# Editing a minibinder against an AMP-binding enzyme C-terminal domain-containing protein

The target is an AMP-binding enzyme C-terminal domain-containing protein from Bacteroidota.

Target sequence: MLDRISGLADSLIVNLEKKDGSDIMPLFVVIEDKAIFESISETIKQKLKEECSPRHVPDEIINVAEIPYTLSGKKMEVPVKKALMGLDVSKHMNRDASRNPHAMDVFVELAGKI

Starting binder, the first template: SGGGEEERRRRRLEIRKIVLRAILDVLEEIFRERFGDRAEEYLEIVERAREPNREVDELEEYVDMLLIYLKELEEEYESARERAARQ

Predicted starting complex, target first:
Amino acid sequence: MLDRISGLADSLIVNLEKKDGSDIMPLFVVIEDKAIFESISETIKQKLKEECSPRHVPDEIINVAEIPYTLSGKKMEVPVKKALMGLDVSKHMNRDASRNPHAMDVFVELAGKI
Amino acid sequence: SGGGEEERRRRRLEIRKIVLRAILDVLEEIFRERFGDRAEEYLEIVERAREPNREVDELEEYVDMLLIYLKELEEEYESARERAARQ
């Protein structure tokens, strides 16, 4: 398999509504090159500072290997949100539910850490 | 009390739109820097995505479509580079 030089391959925005009433909005991106990821992250953060108050800027931009998709090709935003909240998402982590079931693993691991 | 929930929802949608526009700006920069004249038709799609009355779902569809196009164009250029290296 040939390595491709790529920029931004995919993204997912998730709203996490915390119990203390605060909201965070992590942005997940798929970028193979670490230097490109750092450059893209800085550009996004700068744009958000220009257009939003600082407390409304997403706290985290996180590089992941893949975004999870349903069999029909839709981003699995709600299951990712549930995984980040520490809820059981095992019913979404199989070939009957997802094109790429292992993509959910990183979000399960991130629960409670963001 | 109902107004508070609607305001929070409206704010989240606005922030989501701003994030998508920032991603769109990054995509435009990549197309311009890497693909020269070949990028022109994709830059027209970027301009359509920036139209001010876009709903957040439409903007997200544009961003996703542009990500697919970028992947295809990168593959095209990688293949051309490999052919040139074999000559």
């Amino acid at each position: 398999m040939l390595d491709r030089i790529s920029g931004l391959a995919d993204s997912l925005i998730v709203n996490l509504e915390k119990k203390d009433g605060s909201d965070i909005m992590p942005l997940f991106v798929v970028i193979e090159d670490k230097a490109i990821f750092e450059s893209i992250s800085e550009t996004i953060k700068q744009k958000l500072k220009e257009e939003c108050s600082p407390r409304h800027v997403p706290d985290e931009i996180i590089n992941v290997a893949e975004i999870p998709y349903t069999l029909s090709g839709k981003k699995m935003e709600v299951p990712v949100k549930k995984a980040l909240m520490g809820l059981d998402v095992s019913k979404h982590m199989n070939r009957d539910a997802s094109r790429n079931p292992h993509a959910m693993d990183v979000f399960v691991e991130l629960a409670g850490k963001i | 009390s109902g107004g508070g929930e609607e305001e929070r929802r409206r704010r989240r949608l606005e922030i989501r739109k701003i994030v998508l526009r920032a991603i769109l700006d990054v995509l435009e920069e990549i197309f311009r820097e890497r693909f020269g004249d070949r990028a022109e038709e994709y830059l027209e799609i970027v301009e359509r995505a920036r139209e001010p009355n876009r709903e957040v779902d439409e903007l997200e569809e544009y961003v996703d479509m542009l990500l697919i196009y970028l992947k295809e164009l990168e593959e095209e250029y990688e293949s051309a580079r490999e052919r040139a290296a074999r000559q």

All structures and binding changes here are predicted and scored by computer, with no laboratory measurement.

## Helix 1 and the flanking helix 3

The first mutant is R11L+I18N+A22W, all on binder helix 1. In the template, R11 rests against target H56, I18 against target L48, E51 and C52, and A22 against target I44 and K47. Predicted affinity decreases sharply, and the mutant cannot be placed reliably on the target. Tryptophan may be too bulky for alanine's space, and asparagine too polar to replace isoleucine, but their effects cannot be separated from that of R11L.

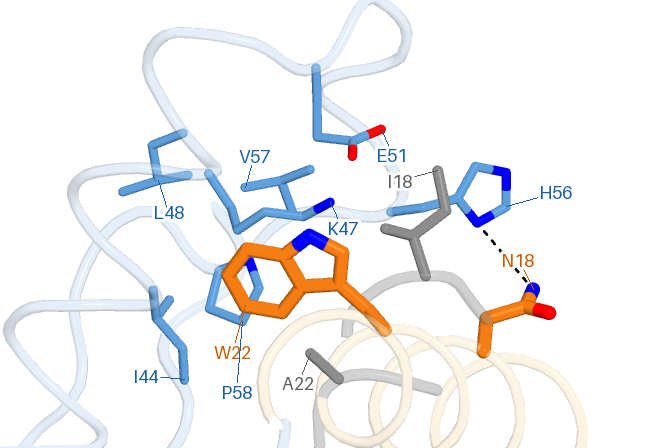
A22W and I18N, with old side chains in gray, new ones in orange, and target residues including I44, K47, L48 and E51 in blue. Each close-up shows one of several predicted models, with close polar atoms joined by dashes; the text counts only contacts that most of the models share.

E82R reverses a charge on helix 3, where E82 has no lasting contact with the target. The edit is predicted to be tolerated, and the template stays. Arginine finds no steady partner either, which probably explains the indifference.

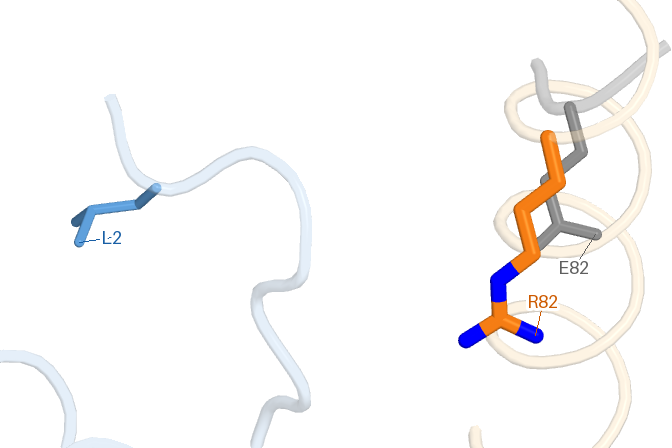
E82R, shown with target L2.

In L20I+I30V+E74W, the old L20 touches target I13, I30 grazes target G7 and I40, and E74 lies against target S6 while hydrogen bonding to the backbone of target G7. This mutant is inferior by the score. Its binding geometry is uncertain, so the loss of glutamate's hydrogen bond is only one possible cause.

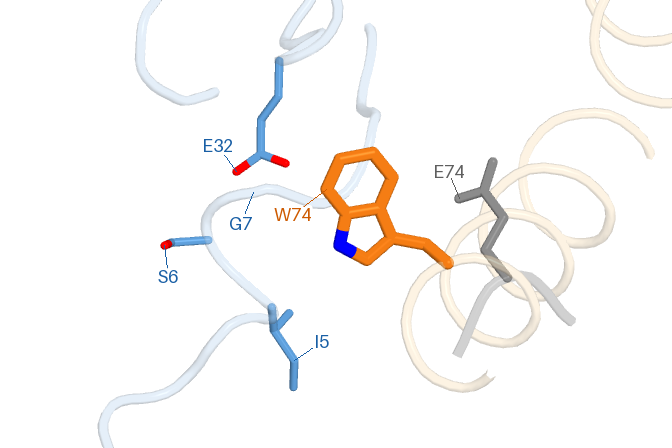
E74W beside target I5, S6, G7 and E32.

V19I adds one carbon to a helix 1 side chain that sits among target I13, L27 and L48. Predicted affinity increases greatly, and this mutant becomes the template. Isoleucine meets the same residues as valine, suggesting that it fills the hydrophobic pocket more completely. A predicted gain need not involve new partners.

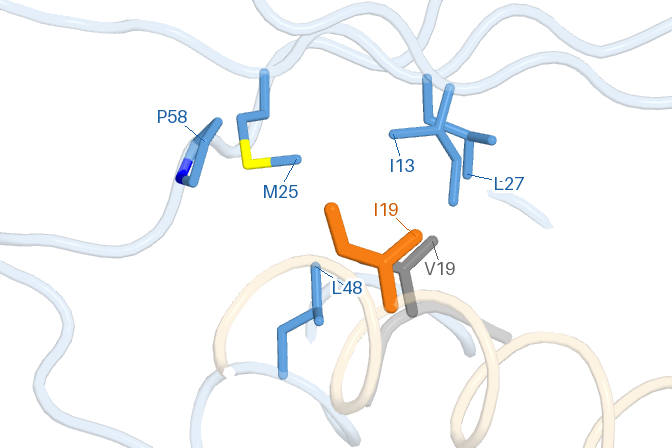
V19I among target I13, M25, L27, L48 and P58.

Next comes R16A+A22R+D64T. Binder R16 lies along target I13 and M25 and forms a salt bridge with target E77, A22 touches target K47, and D64 pairs with target K75. The combination is predicted to be severely damaging and yields no dependable complex. Plausibly, it suffers from removing salt bridges while bringing a positive charge near a target lysine.

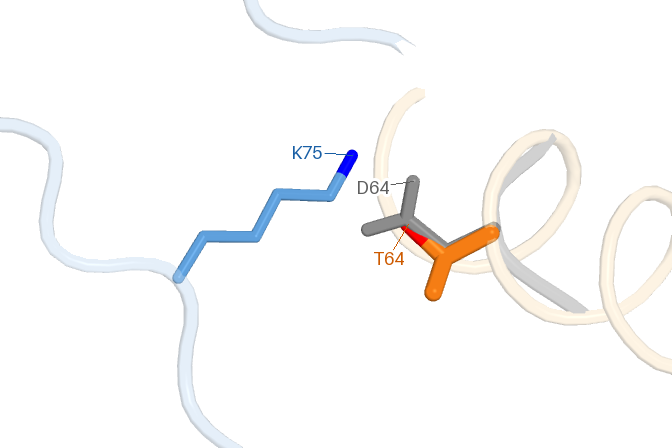
D64T near target K75, with the mutant laid onto the template's pose.

E75R changes another helix 3 glutamate that has no regular partner on the target. By the score, the mutant is inferior to the template. Arginine makes no steady contact either, so the contacts do not explain the decline.

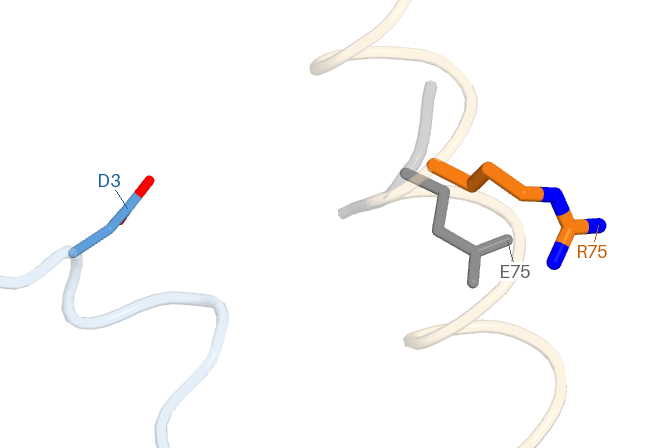
E75R, shown with target D3.

## Around target I13, M25 and K47

L20V shortens the binder leucine that leans on target I13. A large decrease in predicted affinity follows. Valine only just reaches that isoleucine, and the easing of a like-charge approach between binder E60 and target E77 does not compensate. Position 20 seems to need enough length to reach this target strand.

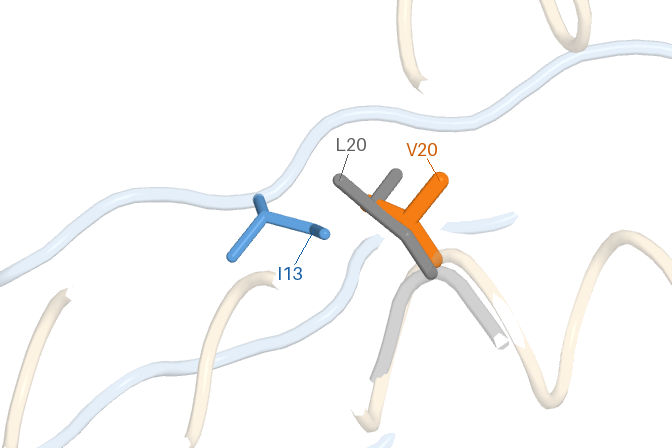
L20V opposite target I13.

I15R puts a long, charged side chain in place of an isoleucine that contacts target M25. The mutant is superior by the score and becomes the template, now carrying V19I and I15R. Arginine keeps the contact, binder I19 also reaches target M25, and binder F35 and Y77 meet target I5. Arginine's hydrocarbon stem can probably stand in for isoleucine, and the benefit may come from a small resettling of the whole binder.

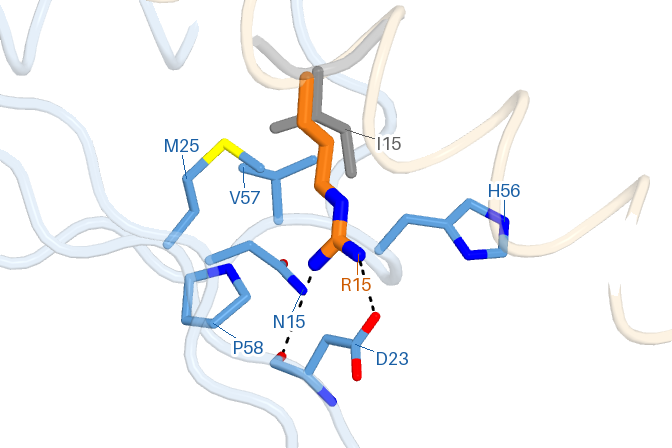
I15R with target M25 and nearby N15, D23, H56, V57 and P58.

E29Y replaces a helix 1 glutamate that forms a salt bridge with target K47. Predicted affinity is essentially unchanged, and the template is kept. The binder adopts a different pose, however, with Y29 against target I13 and M25. Hydrophobic contact there may offset the lost charge pair, a reminder that similar scores can conceal different interfaces.

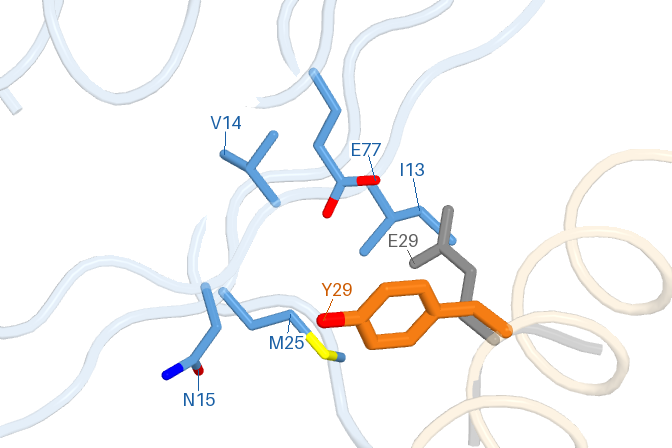
E29Y near target I13, N15 and M25, with the template binder laid onto the new pose.

R15V swaps the arginine lying on target M25 for a short, branched residue. This edit is predicted to be damaging. Valine still touches the methionine, and binder R81 gains a hydrogen bond to the backbone of target D3, but binder F35 leaves target I5. With both valine and isoleucine trailing arginine, position 15 appears to favor length or a charged tip.

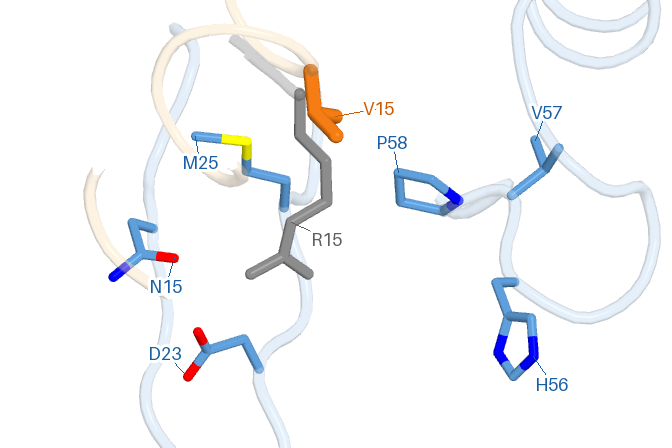
R15V with target D23, M25 and H56 among its neighbors.

R15G+R16L+D25E alters R15, which contacts target M25; R16, which contacts target I13 and M25 and pairs with target E77; and D25, which pairs with target K47 close to target E51. The mutant is far inferior by the score, and no trustworthy placement emerges. Glycine tends to weaken helices and leucine cannot form a salt bridge, so either could contribute, though no edit is isolated.

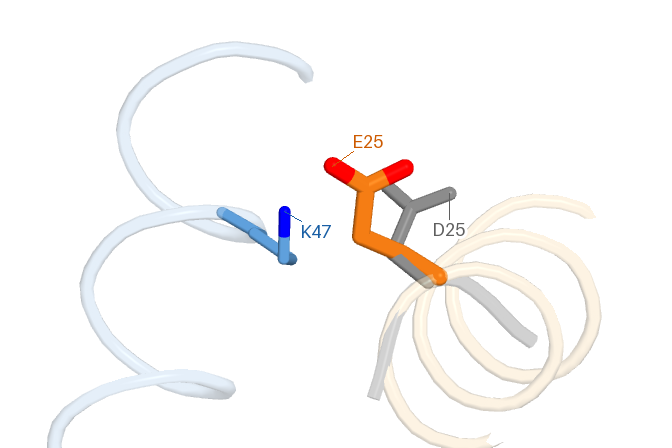
D25E beside target K47, with the mutant superposed on the template's pose.

## The target's N-terminal loop and strand, and the patch around M25

R15I+R34E+E74D again edits the arginine on target M25, along with residues that hold the target's N-terminal loop. Binder R34 and E74 both touch target I5 and S6, with R34 hydrogen bonding to the backbone of the former and E74 to the backbone and side chain of the latter. Predicted affinity decreases steeply, leaving the pose unresolved. R15I undoes an earlier gain, glutamate cannot donate arginine's hydrogen bond, and aspartate may fall short of the serine, so all could share the blame.

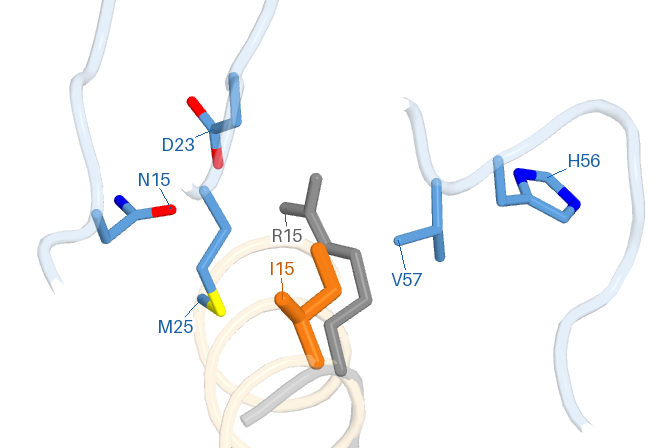
R15I near target D23, M25 and H56, with the mutant laid onto the template's pose.

I18A+I23L+L67H spans helices 1 and 3. In the template, I18 touches target E51 and C52, I23 touches target L27, and L67 touches target L8 and D10. The set is predicted to be advantageous, and all its edits join the template.

H67 now lies along target L8, A9 and D10, hydrogen bonding to the backbone of target L8 and S11 and to that serine's side chain. A18 meets target H56, while L23 stays on target L27. Binder R15 gains a salt bridge with target D59 and hydrogen bonds to the backbone of target R55 and V57, although binder R16, A22 and V26 lose their respective contacts with target M25, K47 and T43. Histidine may suit the exposed polar groups, and the smaller alanine may let helix 1 settle differently, but the credit belongs to the set.

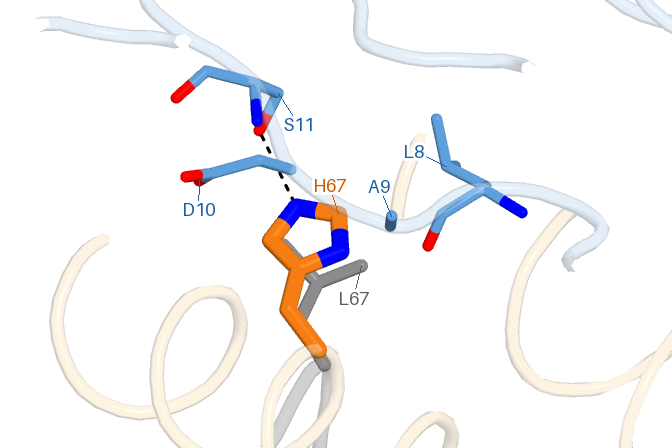
L67H along target L8, A9, D10 and S11.

## The edges of the hydrophobic face

I30L changes the branching of a helix 1 residue resting on target G7. The score hardly moves, so the edit is left behind. Leucine additionally reaches target L8, and binder R34 and E74 gain contact with target I5. However, their hydrogen bonds to the target's I5 backbone and S6 side chain, respectively, disappear, as does binder E78's contact with target R4. The gains and losses may cancel.

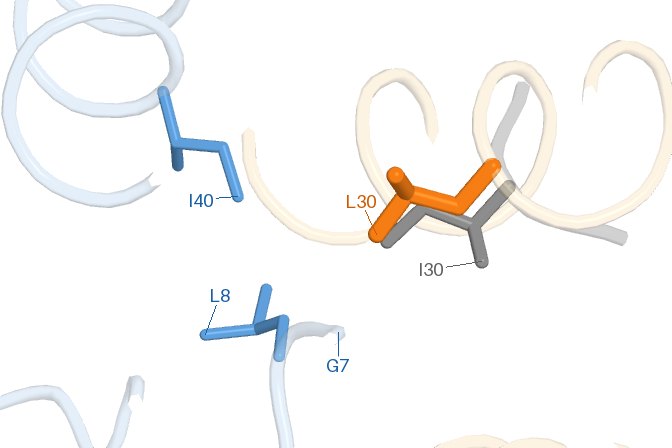
I30L with target G7, L8 and I40.

R10E reverses the charge of a helix 1 arginine with no persistent target contact. Predicted affinity holds level, and the template stands. Glutamate likewise has no steady partner, probably the reason it matters little. Binder R81 loses its salt bridge with target D3, suggesting that this pair is dispensable.

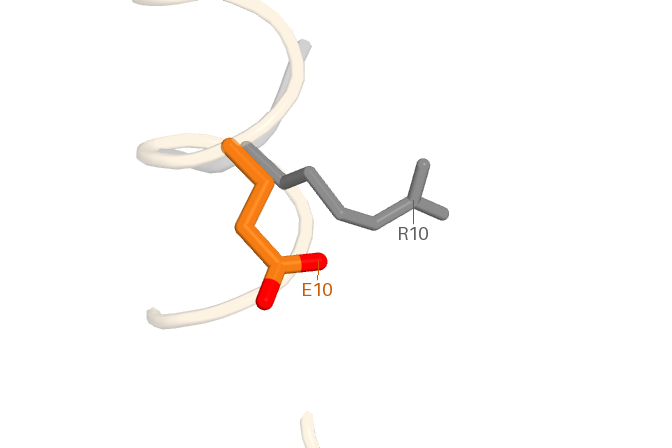
R10E, with no target residue close enough to draw.

L20Y puts an aromatic ring where binder leucine meets target I13. It is predicted to be tolerated but is not carried forward. Tyrosine preserves the contact, while binder R16 regains target M25, V26 loses target L8, and R11 moves away from the like charge of target R55. Taken with L20V, this suggests that reach matters at position 20 and extra bulk adds little.

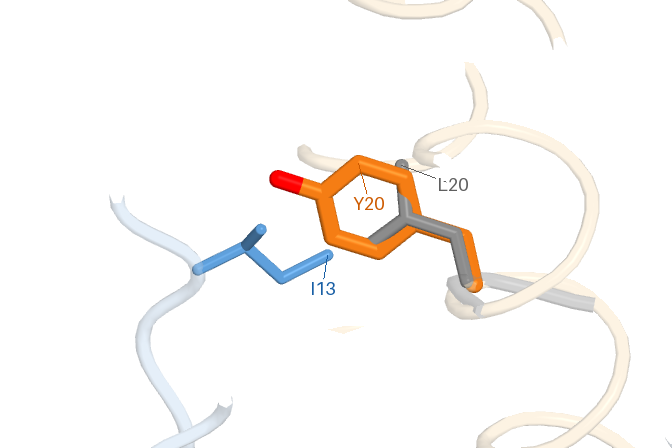
L20Y opposite target I13.

In I30L+L70Y+K71R, the old I30 contacts target G7, L70 brushes target L8, and K71 has no stable partner. The mutant is about equal to the template by the score and does not replace it. L30 touches target G7 and L8, Y70 touches target G7, R71 hydrogen bonds to the backbone of target A9, and H67 adds packing against target S11. Meanwhile, binder E74 lets go of target S6 and V26 of target L8, so new contacts apparently just replace old ones.

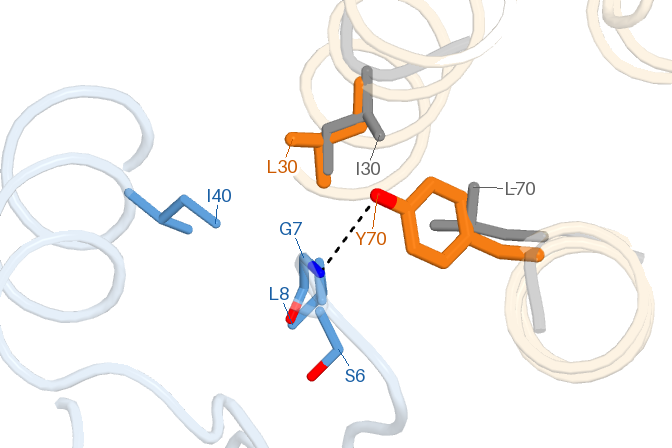
I30L and L70Y near target S6, G7, L8 and I40.

## The interface as a whole

The best design is I15R+I18A+V19I+I23L+L67H, with a confidently modelled interface and a predicted affinity far above that of the start.

Its sequence: SGGGEEERRRRRLERRKAILRALLDVLEEIFRERFGDRAEEYLEIVERAREPNREVDELEEYVDMLHIYLKELEEEYESARERAARQ

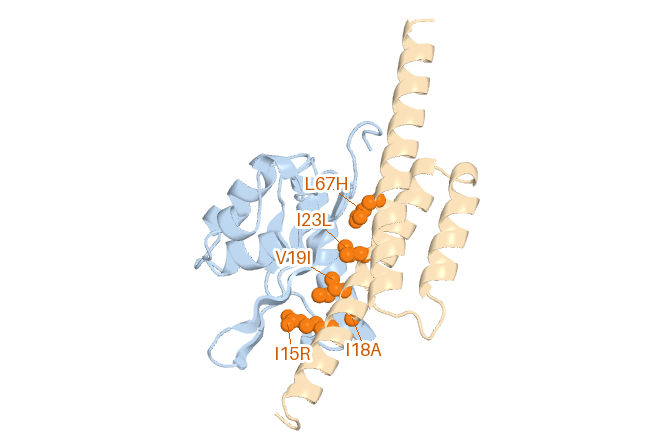
The final complex, with the target pale blue, the binder pale orange, and side chains that differ from the start as orange spheres.

The predictions favor a closely fitted hydrophobic center on binder helix 1. That means isoleucine at 19 against target I13, M25, L27 and P58, an aliphatic residue at 23 on target L27, and leucine or tyrosine at 20 to reach target I13. Alanine at 18 and histidine at 67, bonded to target L8 and S11, are favored as a set with leucine at 23.

Around that center, they favor long polar side chains, notably arginine at 15, which spans target M25, the backbone of R55 and V57, and D59. The best design also retains salt bridges from binder R12 to target E17 and D23, R16 to target E77, D25 and E29 to target K47, and D64 to target K75, while binder R34 and E74 hydrogen bond to the target's N-terminal loop.

The predictions argue against valine at binder positions 15, 19 or 20 and arginine at 75. Less certainly, since the evidence comes from combined edits, they also disfavor bulky residues at 22 and disturbing the polar contacts of binder R16, R34, D64 and E74.